Scientist: How can two helices grip a face of beta strands that mixes greasy side chains with polar ones, each needing a different kind of partner? The target is a DUF4440 domain-containing protein from Pseudomonadota, and the binder is a 79-residue minibinder.

Target sequence: MATSIHGNQTMNETDEVLAVAGRRATAMMAADVEGVALLLDERCVYTHSSGLTDTKESYIAALRKQAYIYHAVETVAVEHAVIIGHLVILNSVMRVSMTVKATGTSVDRKIKVTEMWVRDQEGPGWKLLISHSTNLA

Starting binder: MSKKEKLESLEKIIKNLEEEKKSLEEERESVEEALEKSSSSGEFEKFLKQELKELTLTIESLEKLIKILEELIIKNFQQ

In silico complex, binder last:
Amino acid sequence: MATSIHGNQTMNETDEVLAVAGRRATAMMAADVEGVALLLDERCVYTHSSGLTDTKESYIAALRKQAYIYHAVETVAVEHAVIIGHLVILNSVMRVSMTVKATGTSVDRKIKVTEMWVRDQEGPGWKLLISHSTNLA
Amino acid sequence: MSKKEKLESLEKIIKNLEEEKKSLEEERESVEEALEKSSSSGEFEKFLKQELKELTLTIESLEKLIKILEELIIKNFQQ
Repeated sequence: MATSIHGNQTMNETDEVLAVAGRRATAMMAADVEGVALLLDERCVYTHSSGLTDTKESYIAALRKQAYIYHAVETVAVEHAVIIGHLVILNSVMRVSMTVKATGTSVDRKIKVTEMWVRDQEGPGWKLLISHSTNLA
Repeated sequence: MSKKEKLESLEKIIKNLEEEKKSLEEERESVEEALEKSSSSGEFEKFLKQELKELTLTIESLEKLIKILEELIIKNFQQ
């Protein structure tokens, strides 16, 4: 039962994952490729809003080439969050602002994102296993 | 969050993704009709073909995500 109560201070795994997702967003905006790589599971499947899908390796390679310059990667709203065992699933609306380096073209859009984060068995952290984005109208 | 609430939340996510997929399928159908009725070639046709490609890829990726979430339900909410 979900009860809105004054004074509820329970930390949960959703809050931990939101913090880690924030660190990934900061690393993206700073062009900190290794910071992003540390937060991706080796099995990561990364689907962009164009429908194209990257592996961890191909996504990191694209970041090393600085194909995109990120100006904003912001969570607008978390619509659903579910904790299942060692997984946290987030369904959110995000704003992404970026420039495509090759053409100088700028993009500023809202996207619907589904993320699956897995607890790192070697430490206290979380790693991104799935990211799936679609454009919002 | 109870086991029942977790299942309901996952089912809500899946339902929303299926509604999104249905909307994209309808848009794809409209683009296909526009291509069939068009007698012109050039930039408009190129634009429509690119739209069709992106819609197809997005629909396929949504199907894969939905299947992953459905399998997660089976593995974690069936005994």

Colleague: Nonpolar groups need a close fit, while buried polar groups need hydrogen bonds to replace lost water. All structures and binding effects here are computed, not measured.

Scientist: With the starting binder as the baseline, what does I13V/L69Y do to binding?

Colleague: Predicted binding becomes much weaker, with no reliable pose. In helix 1, I13 rests on target H80 and N91; in helix 2, L69 grazes target I89 and M116. Valine may leave a gap or tyrosine may crowd the interface, but their effects cannot be separated.

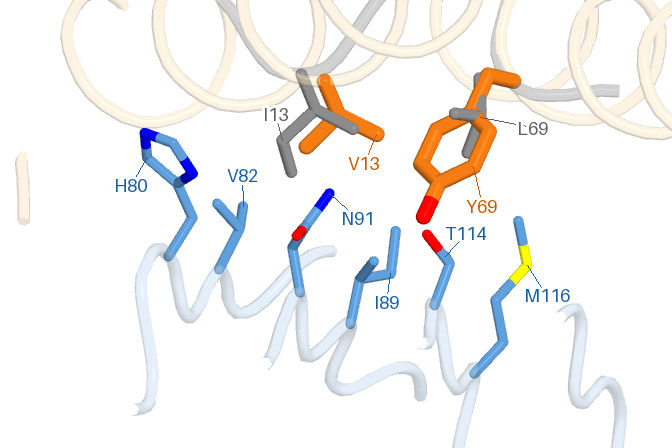
I13V/L69Y near target H80, N91, I89 and M116, with old side chains gray, new ones orange and target residues blue. Throughout, dashed lines are the polar contacts of just the one model drawn; the text goes by what most predictions agree on, which may be fewer bonds.

Scientist: Does K12T/N76R compromise recognition of the target?

Colleague: Yes, predicted recognition suffers. Position 12 in helix 1 still meets target H80, and position 76 in helix 2 still meets target I84, so the contacts leave the loss unexplained.

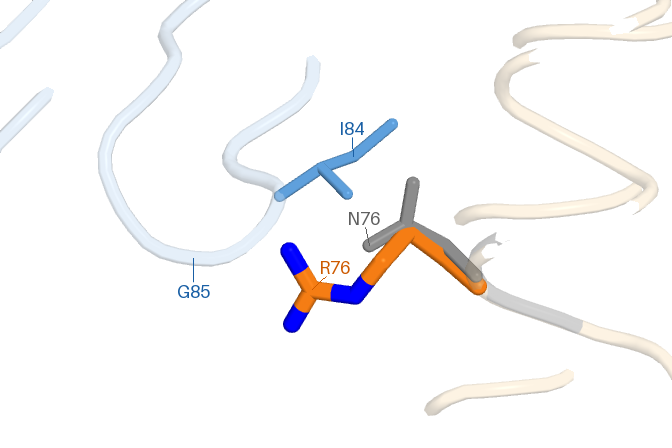
N76R beside target I84 and G85.

Scientist: In the model, does F77Y tighten or loosen the complex?

Colleague: It loosens it. F77, at the end of helix 2, brushes target I84, whereas tyrosine finds no lasting contact. Binder K6 also loses its hydrogen bond to the target's I83 backbone. The added hydroxyl may suit this greasy edge poorly.

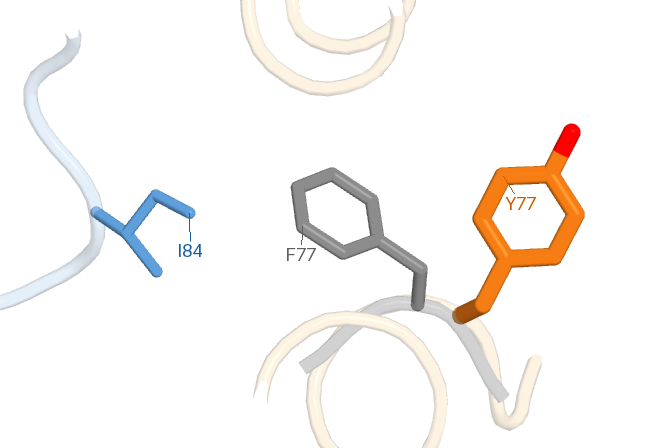
F77Y beside target I84.

Scientist: Would L65A count as affinity maturation?

Colleague: No, predicted affinity erodes sharply, and no convincing pose emerges. L65 in helix 2 lies against target T114 and H132. Alanine probably leaves a hollow in the middle of the interface.

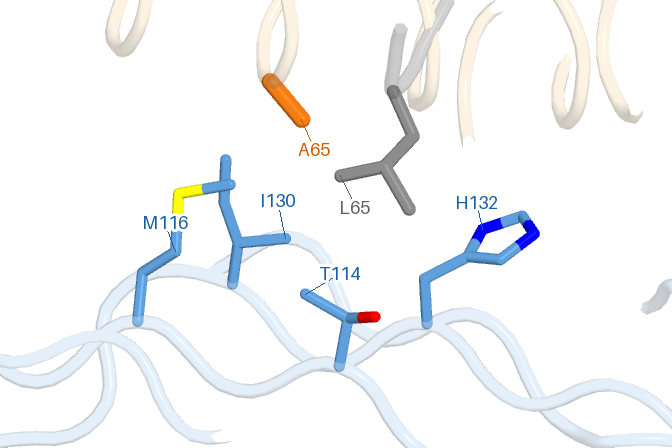
L65A facing target T114, M116, I130 and H132.

Scientist: What consequence does E20Y have for binding?

Colleague: Modelled binding is far weaker. E20 in helix 1 both touches and hydrogen-bonds to target T134. Tyrosine keeps the touch but bonds to the target's N135 backbone instead, apparently a poor substitute for the carboxylate's interaction.

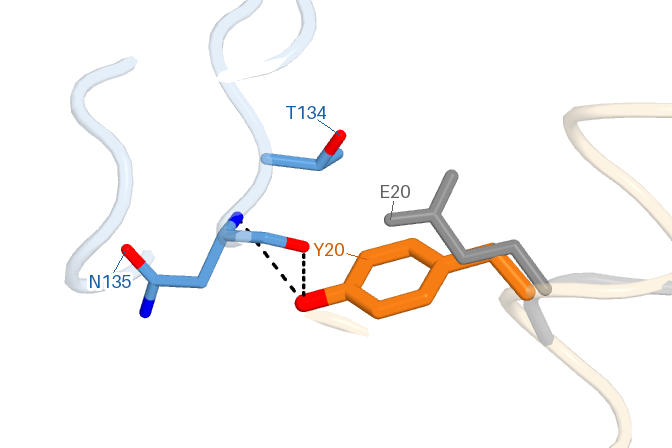
E20Y with target T134 and N135.

Scientist: Is recognition compromised by T58L?

Colleague: No, predicted recognition improves. In helix 2, threonine only skims target S49, S50, G51 and T134, while leucine settles against S49 and G51. Its longer reach probably fills space beside this turn. Binder N16 also gains a hydrogen bond to target N91, and binder E20 a salt bridge to target K112. This variant becomes the baseline.

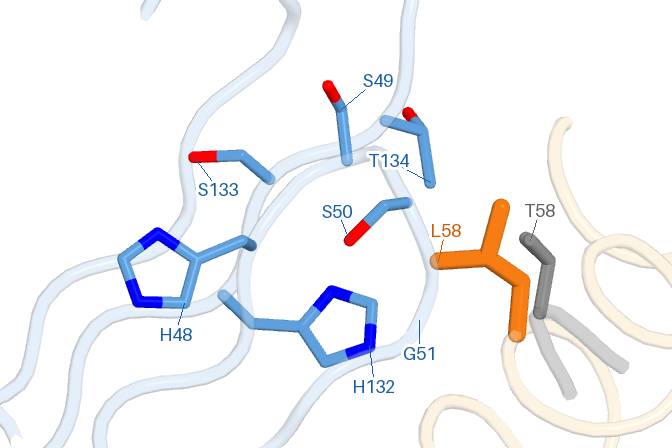
T58L near target S49, S50, G51 and T134.

Scientist: Does L10Y/L62F make the modelled complex tighter or looser?

Colleague: Much looser, and the binder docks differently. L10 in helix 1 originally grazes target V82, I84 and I89, and L62 in helix 2 rests on target H132. Now F62 occupies that V82 patch, while Y10 meets target R43. The two rings together may be too bulky for the original arrangement.

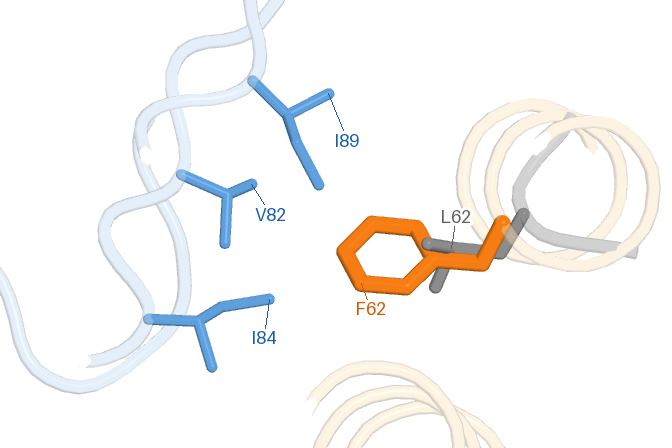
L62F near target V82, I84 and I89, with the old binder laid onto the new pose.

Scientist: Does F77Y mature affinity now that the baseline carries L58?

Colleague: No, computed affinity falls steeply. Here F77 sits firmly on target I84, and tyrosine hardly reaches it, although binder L58 picks up target T134. Both backgrounds suggest that the hydroxyl is unwelcome beside this isoleucine.

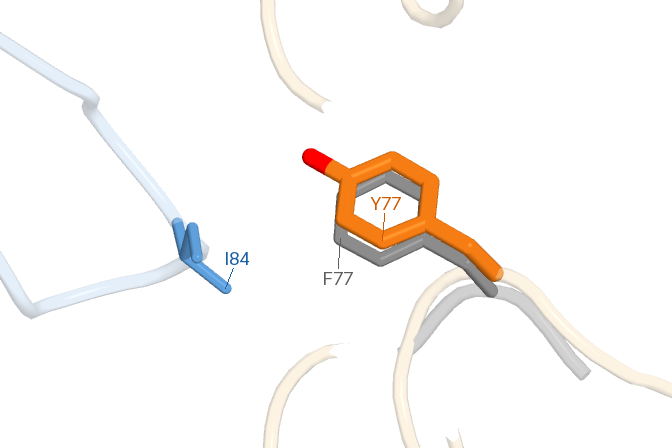
F77Y next to target I84.

Scientist: How does S61N affect binding?

Colleague: Binding is predicted to weaken greatly. S61 in helix 2 hydrogen-bonds to target H132, but the longer asparagine bonds to target T53 instead. Despite some new packing elsewhere, binder N16 loses target N91 and binder E20 loses target K112. Changing partners may shift how the helices sit.

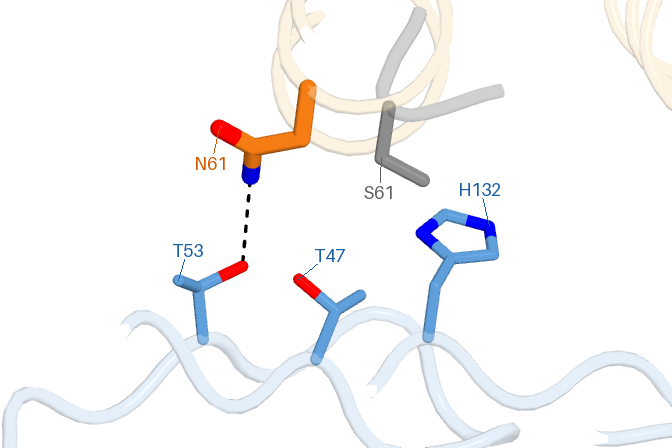
S61N among target T47, T53 and H132.

Scientist: Does L10A/L62F impair recognition?

Colleague: Yes, severely, in the prediction. A10 loses leucine's light touch on target I89, while F62 keeps target H132 and adds T134. Other contacts appear, but binder K6 loses its bond to the target's I83 backbone. Phenylalanine at 62 is common to both poor pairs, which makes it suspect without isolating it.

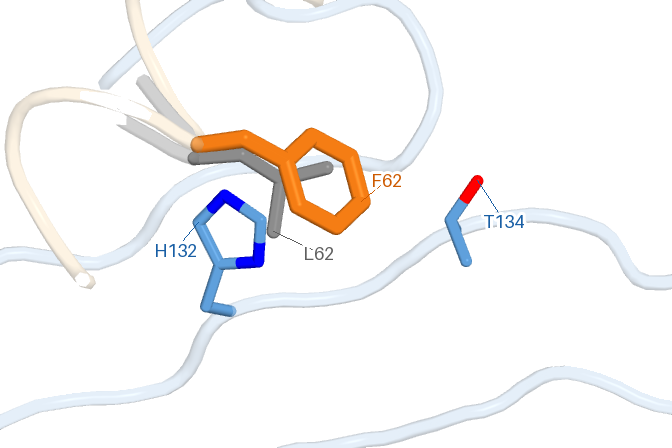
L62F against target H132 and T134.

Scientist: Is the modelled complex tightened or loosened by E20I/L58V?

Colleague: It loosens greatly. I20 touches target K112 and T134 but cannot make glutamate's salt bridge or hydrogen bond. V58 only skims the target's S49 to G51 turn, much as the similarly shaped threonine does, and binder N16 loses target N91. Either replacement could be costly.

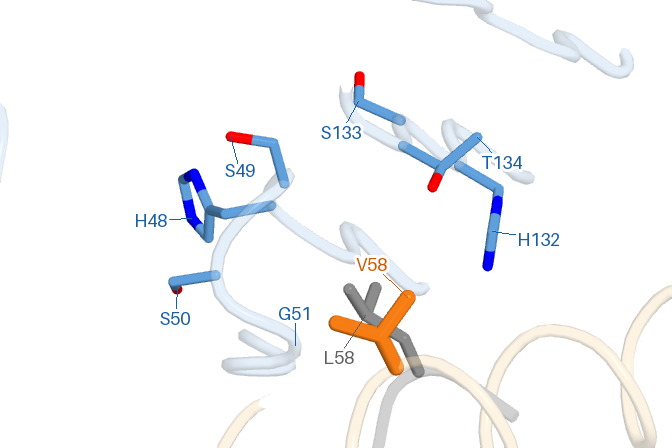
L58V near target S49, S50, G51 and T134.

Scientist: Would S61A be an affinity-maturing replacement?

Colleague: No, expected affinity drops a long way. Without a hydroxyl, alanine merely brushes target T47, T53 and H132. The binder's links from N16 to target N91 and from E20 to target K112 also disappear. Alanine and asparagine both give up the H132 hydrogen bond, which suggests that it matters.

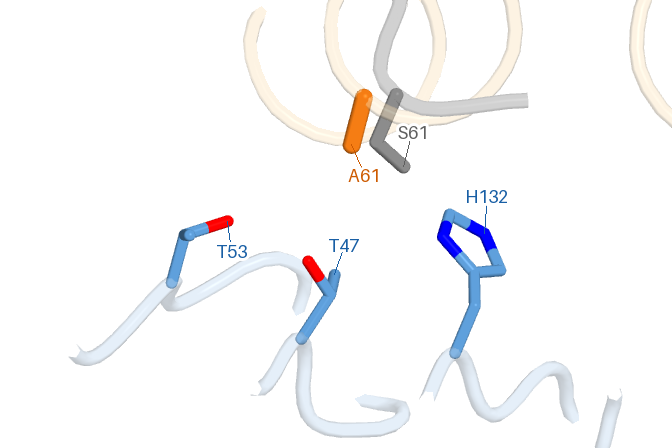
S61A among target T47, T53 and H132.

Scientist: What happens to binding with L10F?

Colleague: Predicted binding weakens. Phenylalanine presses on target V82, I84 and I89, which leucine only grazes, so the contacts alone do not explain it. The ring may strain the fit between the binder's own helices.

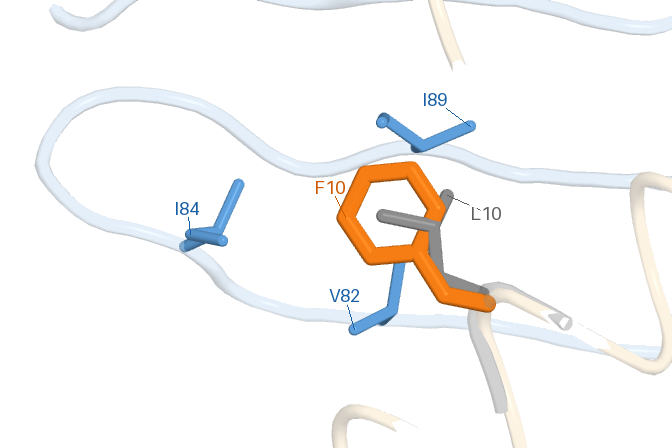
L10F facing target V82, I84 and I89.

Scientist: Does N16S/L17N compromise recognition?

Colleague: No, the model recognizes the target better. Both positions are in helix 1. N16 hydrogen-bonds to target E79 and N91, whereas serine bonds to N91 and K112. L17 scarcely touches target T114, whereas asparagine hydrogen-bonds to it. Binder L69 also settles onto target I89, though binder E20 loses its salt bridge to target K112. The pair seems to match this polar patch well, but neither replacement can take the credit alone. Both join L58 in the baseline.

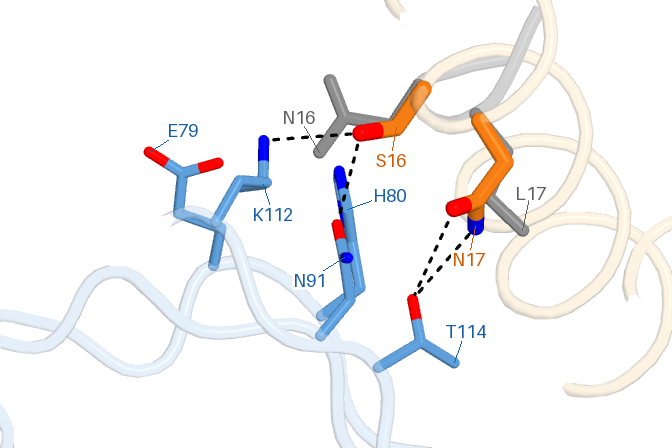
N16S/L17N with target E79, N91, K112 and T114.

Scientist: In the model, does K12R tighten or loosen the complex?

Colleague: Neither, to any real extent. Arginine lies against target H80 as lysine does, offering a similarly long, positive side chain. Binder S9 gains a bond to the target's A81 backbone and binder E20 touches target K112, without evident benefit. The baseline keeps lysine.

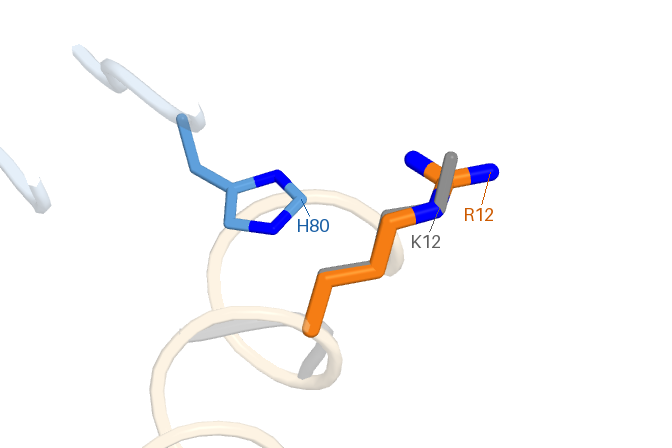
K12R beside target H80.

Scientist: Does L62V mature affinity?

Colleague: No, computed affinity stays about flat. Valine still rests on target H132, its backbone adds a hydrogen bond to that residue, and binder E20 touches target K112. A smaller aliphatic side chain seems sufficient here, but the baseline retains leucine.

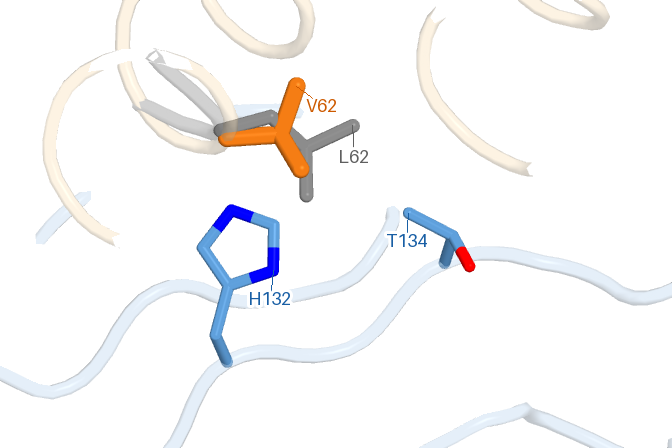
L62V near target H132 and T134.

Scientist: What is the effect of S23F/L65F on binding?

Colleague: The prediction is weaker binding. In helix 1, S23 has no persistent partner, while F23 reaches target A137. F65 extends leucine's contacts with target T114 and H132 to M116 and I130. However, binder L58 loses target S49 and binder L69 loses target I89. Either ring may prop the helices away from their other contacts.

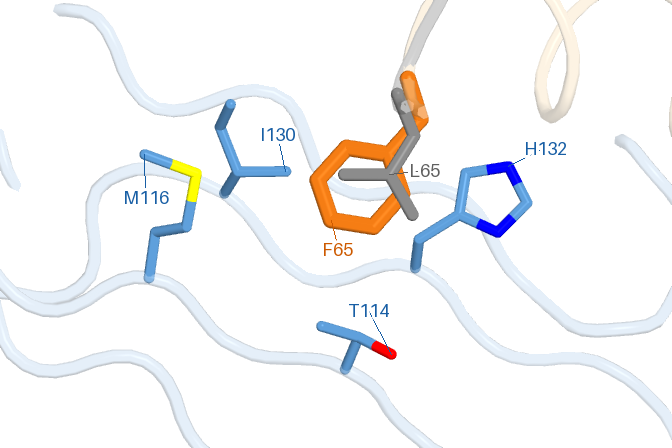
L65F facing target T114, M116, I130 and H132.

Scientist: Does S9T harm recognition?

Colleague: No, predicted recognition is essentially unaffected. Serine and threonine at this helix 1 position both rest on target V82, so the extra methyl seems to add little. The baseline keeps serine.

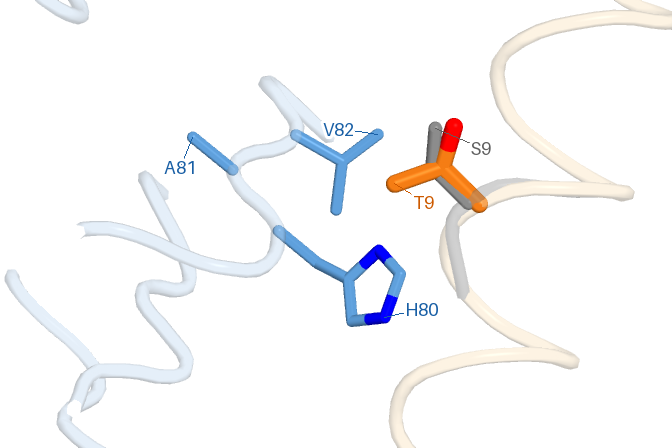
S9T near target H80, A81 and V82.

Scientist: Which design is best overall?

Colleague: The one carrying N16S/L17N/T58L. It is predicted to bind far better than the starting binder, with a confidently modelled interface.

Final binder: MSKKEKLESLEKIIKSNEEEKKSLEEERESVEEALEKSSSSGEFEKFLKQELKELTLLIESLEKLIKILEELIIKNFQQ

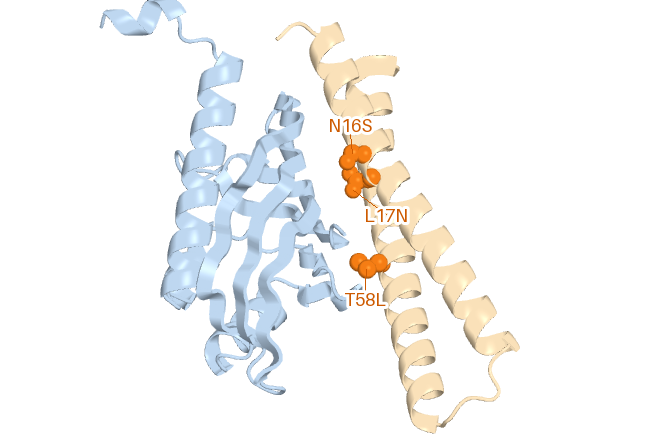
The whole final complex, with the target pale blue, the binder pale orange and the side chains that differ from the start as orange spheres.

Scientist: So what does this target want from a binder?

Colleague: The predictions favor polar side chains where helix 1 crosses the polar patch: S16 and N17 together against target N91, K112 and T114, and E20 bonding to target T134. On helix 2, they favor serine at 61 to hydrogen-bond with target H132.

For packing, they favor leucine at 58 against target S49 and G51, leucine at 65 on target T114 and H132, leucine or valine at 62, and phenylalanine at 77 beside target I84. Binder I13 and L69 also cover target I89, though neither is replaced alone. Positions 9 and 12 tolerate threonine and arginine, respectively.

They argue against shrinking 65 to alanine, giving up the hydrogen bond at 61, and placing tyrosine at 20 or 77. Every variant that introduces an aromatic ring is predicted to bind worse, even when it gains contacts, although several carry a second replacement. Aliphatic side chains of the right reach and well-paired polar groups appear to suit this face better than added bulk.